The target is Secreted Protein from Streptomyces leeuwenhoekii.

Target sequence: MKTRKIGAALTVALAALAYAGAPAAADGHVQRFDGSARVTFYSTGEKLKVCDGRKDGHSAVGRLYRSDTGKTYSVWRRAGVGCSTFNYSMPEGTDVKYRACLGNWNNKTYWGCSVRVDDEA

Starting nanobody, numbered sequentially along the chain: QVKLEESGGGSVQTGGSLRLTCAASGRLFSDVDMGWFRQAPGKEREFVSGIDMNTGRTGYADSVKGRFTISRDNAKNTVDLQMNSLKPEDTAIYYCAAVQYDRDGDPDDSSDYWGQGTQVTVSS

The predicted pose of the binder on its target:
Amino acid sequence: MKTRKIGAALTVALAALAYAGAPAAADGHVQRFDGSARVTFYSTGEKLKVCDGRKDGHSAVGRLYRSDTGKTYSVWRRAGVGCSTFNYSMPEGTDVKYRACLGNWNNKTYWGCSVRVDDEA
Amino acid sequence: QVKLEESGGGSVQTGGSLRLTCAASGRLFSDVDMGWFRQAPGKEREFVSGIDMNTGRTGYADSVKGRFTISRDNAKNTVDLQMNSLKPEDTAIYYCAAVQYDRDGDPDDSSDYWGQGTQVTVSS
Repeated sequence: MKTRKIGAALTVALAALAYAGAPAAADGHVQRFDGSARVTFYSTGEKLKVCDGRKDGHSAVGRLYRSDTGKTYSVWRRAGVGCSTFNYSMPEGTDVKYRACLGNWNNKTYWGCSVRVDDEA
Repeated sequence: QVKLEESGGGSVQTGGSLRLTCAASGRLFSDVDMGWFRQAPGKEREFVSGIDMNTGRTGYADSVKGRFTISRDNAKNTVDLQMNSLKPEDTAIYYCAAVQYDRDGDPDDSSDYWGQGTQVTVSS
């Protein structure tokens, strides 16, 4: 299921004047159902966070499709529990699609992907 | 094609309990994982809980750990979400989701299925 954050900030900002800043919220999140790989996409700054949730010898892999290139990229959290965040430059309004998968960094294979999230940068 | 149907939603007071059931029907292959997402008004959909139907491994969002329990019945292709100690913050539409893997296929092309959603409302 595609999740989109629709900011009402422009409308509210005229009324508030003193608005100190928009909230920095994740545009979308997806994970494997057991939590072993998790992916968060932030439309502000076009960042992808990939988290490995288990000490099971597998890597966590974000599979990120970008409409501006027409390609899907592997975004790796290498071995170990924890998160890595990667910045991308992409045009405003780029359609993205992403899944969180298990993977093996040594041979660059991936499997067991989550549901797909469709989003916009 | 797989069809998911949620049941068990409704209204309860803070501290109450509900049990959601998701039944998968239609043509199912092995290697189906199932779980729950939720979406409150004006917020992004978020993961709640899920289970790997083969291994039985479970996952929970931090906000529900210790209060929600997911369980499965592989013979019926169902999952249940027992939701205890409910809070107003748990108010949302709860969606069942499933991923069916094709053992011989591209992992990017896994089949995703979504239920229509069931409303859970927790009053103060």

All structures and effects on binding described here come from a prediction model, not from laboratory measurement.

Problem: With the starting nanobody as the reference, would predicted binding stay the same after changing M to L at position 53 (CDR2) and P to D at position 107 (CDR3)?

Solution: No, it would decrease. Neither residue at 53 makes steady contact. P107 rests against the target's Y110 and W111, whereas D107 keeps only Y110. A charged group may suit this aromatic patch poorly, though neither change is tested alone.

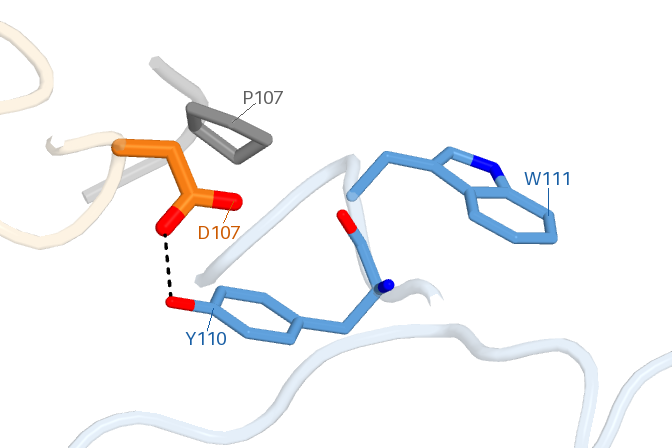
P to D at position 107 beside the target's Y110 and W111, with the old side chain gray, the new one orange and target residues blue. Dashes in these pictures mark polar contacts in a single prediction; the description keeps to bonds found in a majority of the models.

Problem: If D becomes W at position 112 (CDR3), does predicted binding go down?

Solution: Yes, sharply, and no reliable complex emerges. D112 forms a salt bridge with the target's R99, packs against V115 and hydrogen-bonds to the R116 backbone. Tryptophan lacks the charge and is probably too bulky.

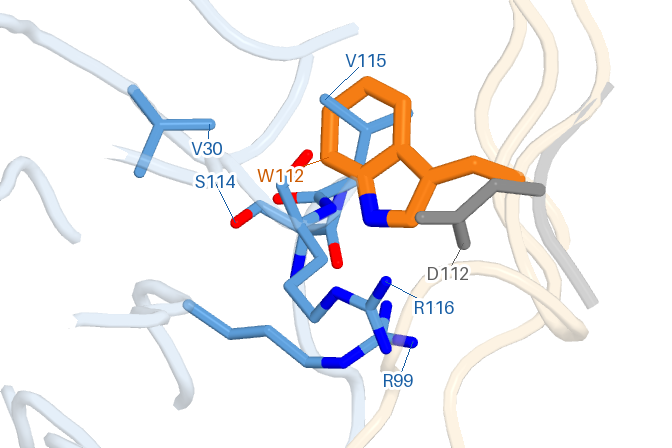
D to W at position 112, near the target's R99, V115 and R116.

Problem: How is predicted binding affected by D to N at position 52 (CDR2) with P to A at position 107?

Solution: Very negatively, leaving the pose uncertain. Asparagine removes a negative charge near the target's D34, while alanine offers less surface than proline to Y110 and W111. Either change could be responsible.

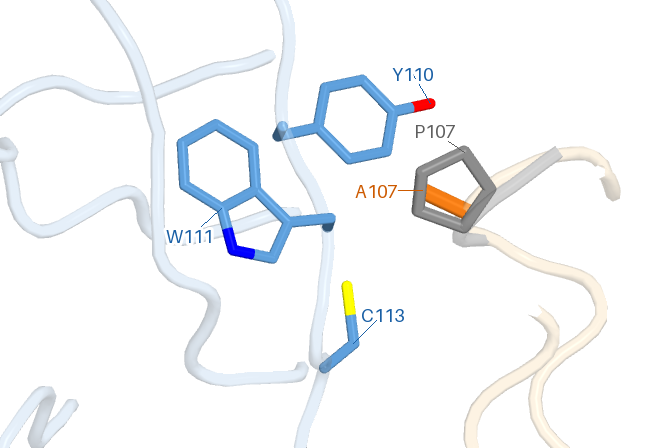
P to A at position 107, near the target's Y110 and W111.

Problem: In the model, does D to V at position 108 (CDR3) tighten or loosen the complex?

Solution: It loosens it greatly, and the binder has no dependable placement. D108 pairs with the target's R63, hydrogen-bonds to Y110 and bonds to R99 through its backbone. Valine cannot supply the two polar side-chain interactions, which likely explains the loss.

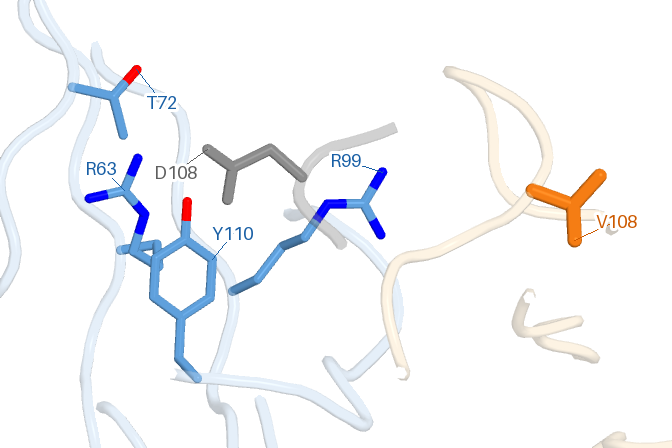
D to V at position 108, near the target's R63, R99 and Y110.

Problem: Does G to F at position 50 (CDR2) with Y to F at position 101 (CDR3) improve predicted binding?

Solution: No, it is a large regression, with no trustworthy pose. G50 grazes the target's F33, so a ring there may crowd it. Y101 lies against the target's G112 and C113, bonding to the C113 backbone, and phenylalanine lacks its hydroxyl. The two effects cannot be separated.

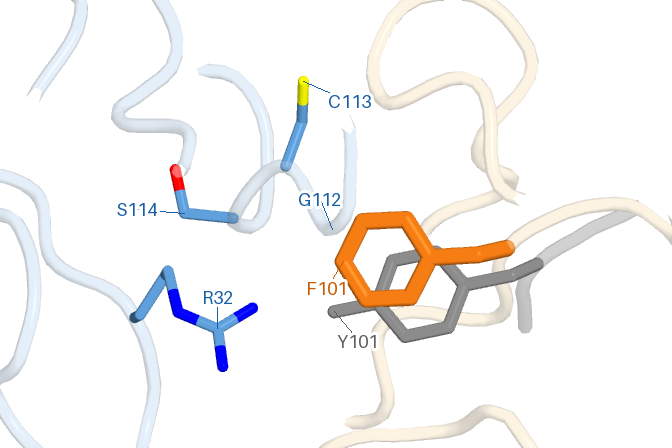
Y to F at position 101, near the target's G112 and C113.

Problem: Would predicted binding stay the same with M to I at position 34 (CDR1) and R to N at position 57 (CDR2)?

Solution: No, it would fall. Either residue at 34 only brushes the target's F33. N57 packs against the target's D34, which R57 lightly touches, but lacks the complementary charge. The pose shifts, and the binder's F37, A97 and D108 each lose a contact.

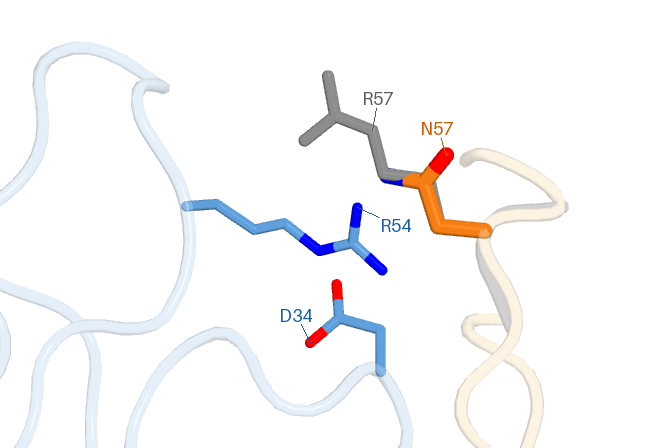
R to N at position 57, near the target's D34 and R54.

Problem: If G becomes N at position 59 (CDR2) and Y becomes R at position 101, does predicted binding drop?

Solution: No, it rises, and this variant becomes the reference. N59 trades glycine's backbone bond with the target's F33 for a hydrogen bond to Q31 and packing against D34 and G35. R101 retains contact with the target's G112 and the C113 backbone, despite a like charge at R32. The new contacts at 59 may help, but the gain belongs to the pair.

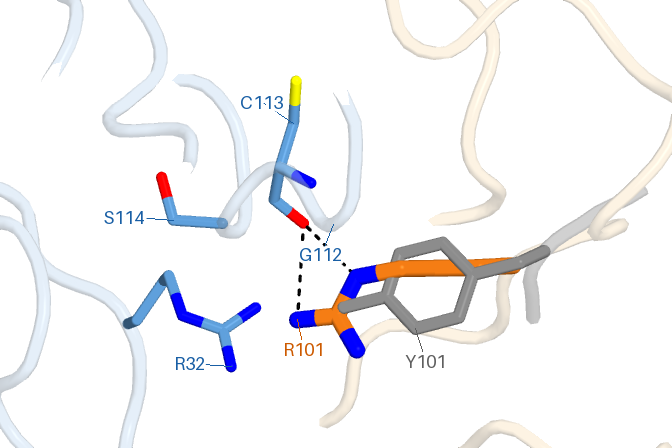
Y to R at position 101, near the target's R32, G112 and C113.

Problem: How is predicted binding affected by D to L at position 52?

Solution: Positively, so L52 joins N59 and R101 in the reference. D52 puts a negative charge beside the target's D34, whereas leucine packs against both F33 and D34. Relieving repulsion while adding nonpolar contact plausibly explains the gain. The binder's framework E44 also gains a bond to the target's D27 backbone.

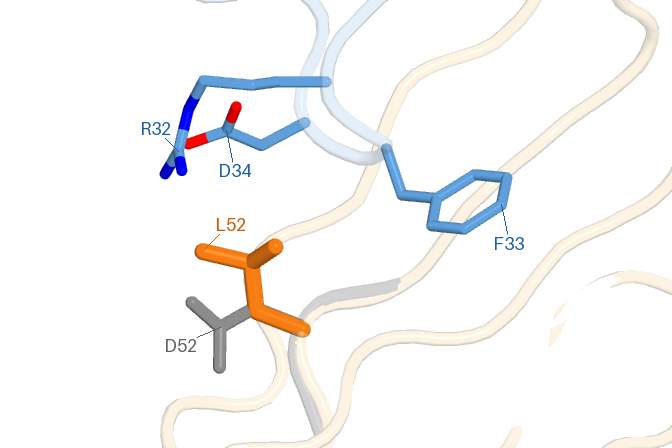
D to L at position 52, near the target's F33 and D34.

Problem: In the model, do A to E at position 98 and D to E at position 112, both in CDR3, tighten or loosen the complex?

Solution: They loosen it severely, and no convincing pose remains. A98 skims the target's nonpolar F33 and V115, an awkward setting for a charge. E112 keeps aspartate's charge but may be too long for the same pairing with the target's R99. Neither explanation is isolated.

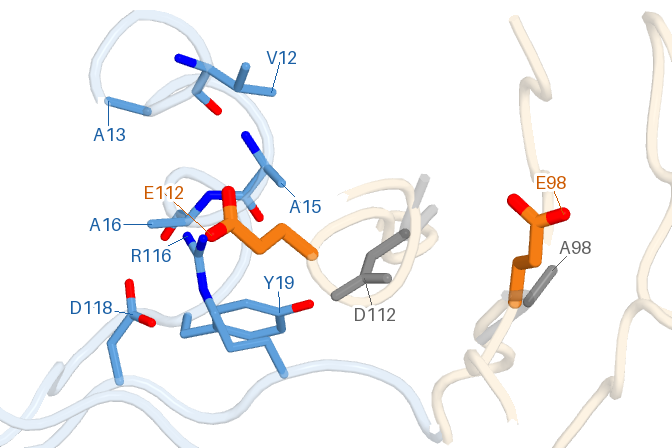
A to E at position 98 and D to E at position 112, with target residues including Y19, R116 and D118.

Problem: Does T to L at position 58 (CDR2) improve predicted binding?

Solution: No, it is about the same, and T58 stays. Both side chains make only glancing contact with the target's F33 and D34, so leucine apparently finds little to grip.

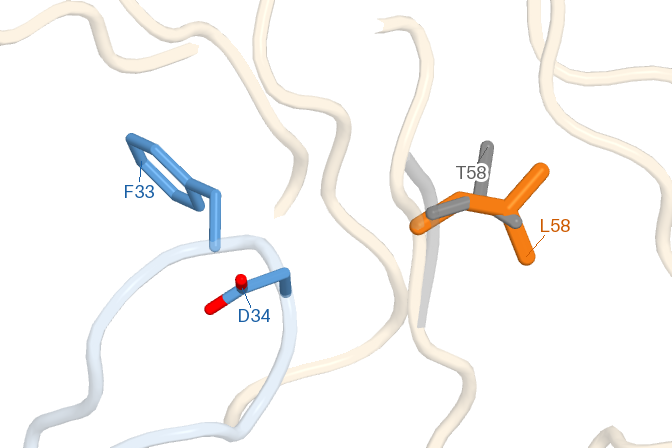
T to L at position 58, near the target's F33 and D34.

Problem: If G to M at position 35 (CDR1) were the only difference from the reference, would predicted binding stay the same?

Solution: No, it would decrease greatly. The binder's G35 just touches the target's F33, while methionine reaches V115 in a shifted pose. N59 and R101 gain contacts, but the framework's F37 loses the target's F33. The added bulk seems to unseat the binder.

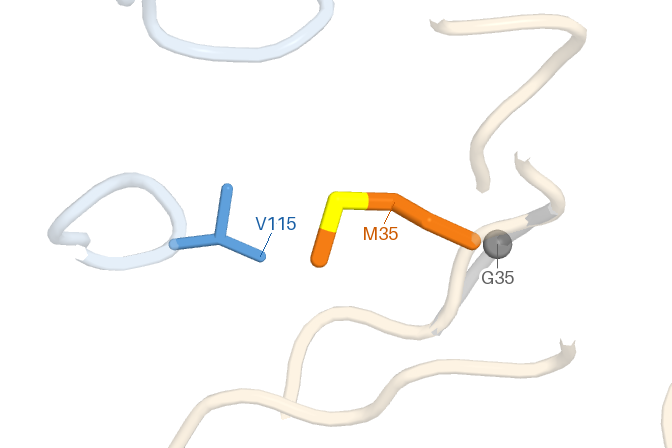
G to M at position 35, near the target's V115.

Problem: If L becomes H at position 52, does predicted binding go down?

Solution: Yes, steeply. Leucine's packing against the target's F33 and D34 disappears, and histidine finds no steady partner. The binder's N59 also loses its bond to the target's Q31. Avoiding a negative charge is apparently not enough, and leucine's nonpolar fit seems to matter.

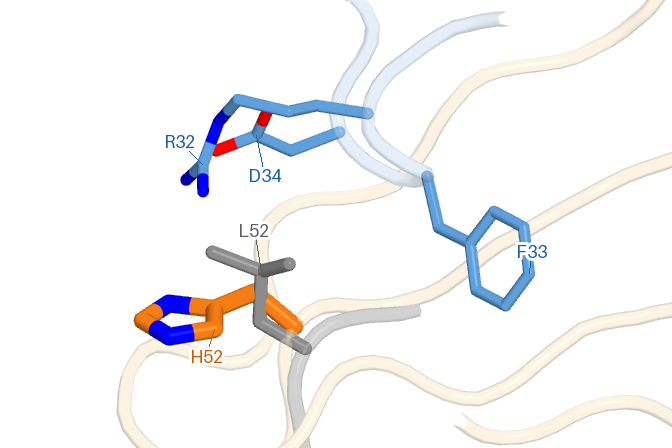
L to H at position 52, near the target's F33 and D34.

Problem: How is predicted binding affected by T to S at position 58 with S to K at position 110 (CDR3)?

Solution: Negatively. Position 58 remains peripheral. K110 leans on the target's R99 without the backbone hydrogen bond that S110 makes. The pose moves, costing R101 its bonds to the target's G112 and C113, and P107 its contact with W111. Lysine beside arginine may be unfavorable, though it is not tested alone.

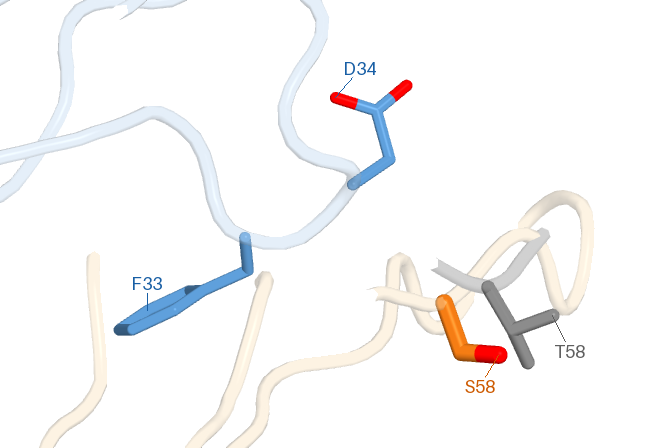
T to S at position 58, near the target's F33 and D34.

Problem: In the model, does D to Y at position 108 tighten or loosen the complex?

Solution: It loosens it. Tyrosine only grazes the target's R63, T72 and R99, giving up aspartate's salt bridge and hydrogen bonds. Together with the valine result, this suggests a need for a small acidic side chain.

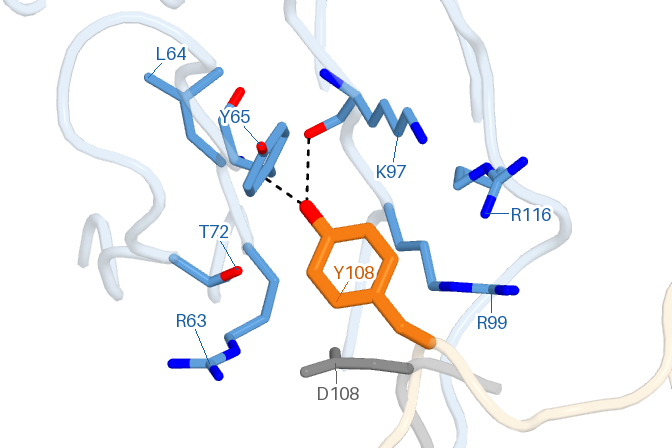
D to Y at position 108, near the target's R63, T72 and R99.

Problem: Does R to Y at position 101 with S to P at position 110 improve predicted binding?

Solution: No, it is a regression. Y101 keeps the bonds to the target's G112 and C113 backbone and removes the like charge near R32. P110 touches the target's R99 but loses serine's backbone bond, consistent with proline having no amide hydrogen. The pose shifts and the binder's E44 leaves the target's D27. Proline is the likelier cause, though this is unproven.

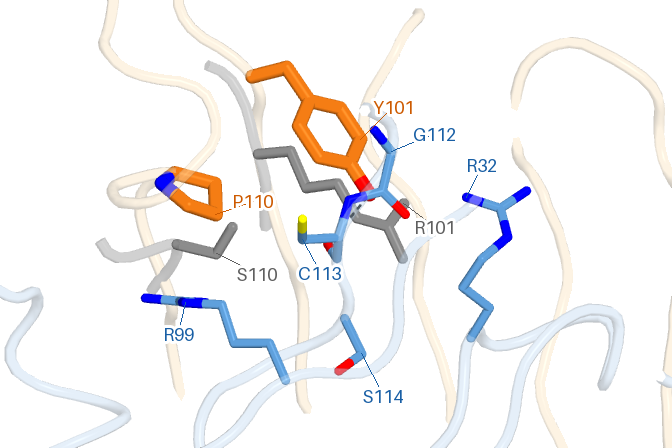
R to Y at position 101 and S to P at position 110, near the target's R99, G112 and C113.

Problem: Would predicted binding stay the same with G to R at position 35?

Solution: No, it would fall drastically, with no credible complex. As with methionine, a long side chain probably intrudes on the space that glycine leaves beside the target's F33.

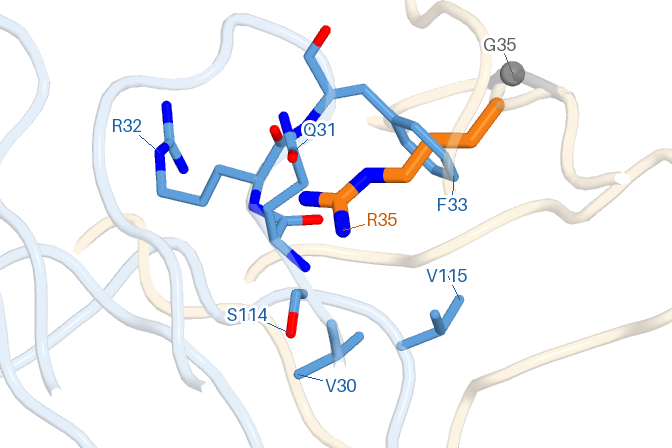
G to R at position 35, near the target's F33 and V115.

Problem: If D becomes Y at position 33 (CDR1), does predicted binding drop?

Solution: Yes, heavily, and the model cannot settle on a pose. The binder's D33 packs against the target's F33. Tyrosine may be too large, but that contact alone does not explain so great a loss.

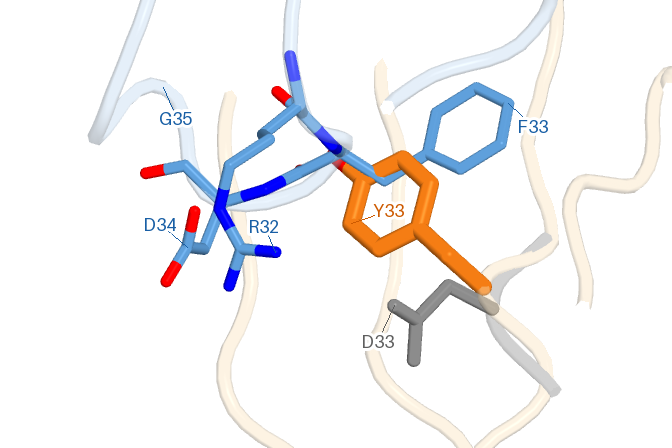
D to Y at position 33, near the target's F33 and D34.

The best design carries D to L at position 52, G to N at position 59 and Y to R at position 101. It is predicted to bind far better than the start, with a confidently modelled interface.

Final sequence: QVKLEESGGGSVQTGGSLRLTCAASGRLFSDVDMGWFRQAPGKEREFVSGILMNTGRTNYADSVKGRFTISRDNAKNTVDLQMNSLKPEDTAIYYCAAVQRDRDGDPDDSSDYWGQGTQVTVSS

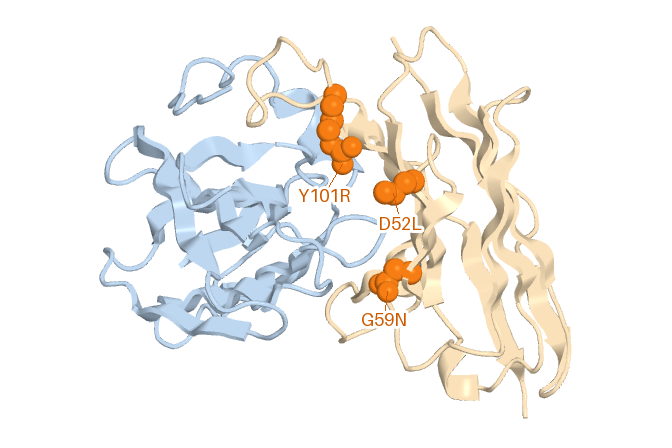
The final complex, with the target pale blue, the binder pale orange and the changed side chains as orange spheres.

The predictions favor a binder that surrounds the target's F33 with D33, F37, F47, L52 and V99, while keeping glycine at 35 and probably at 50. Beside the target's D34 they favor leucine at 52, with R57 supplying a salt bridge and N59 bonding to the target's Q31.

In CDR3, they favor aspartates at 108 and 112 to pair with the target's R63 and R99. The supporting contacts are P107 against the target's Y110 and W111, the S110 backbone bond to R99, and a residue at 101 that bonds to the target's backbone at G112 and C113. Position 58 tolerates leucine without benefit. The changes to avoid, by these predictions, are bulk at binder positions 33 and 35, aspartate or histidine at 52, and replacement of either anchoring aspartate.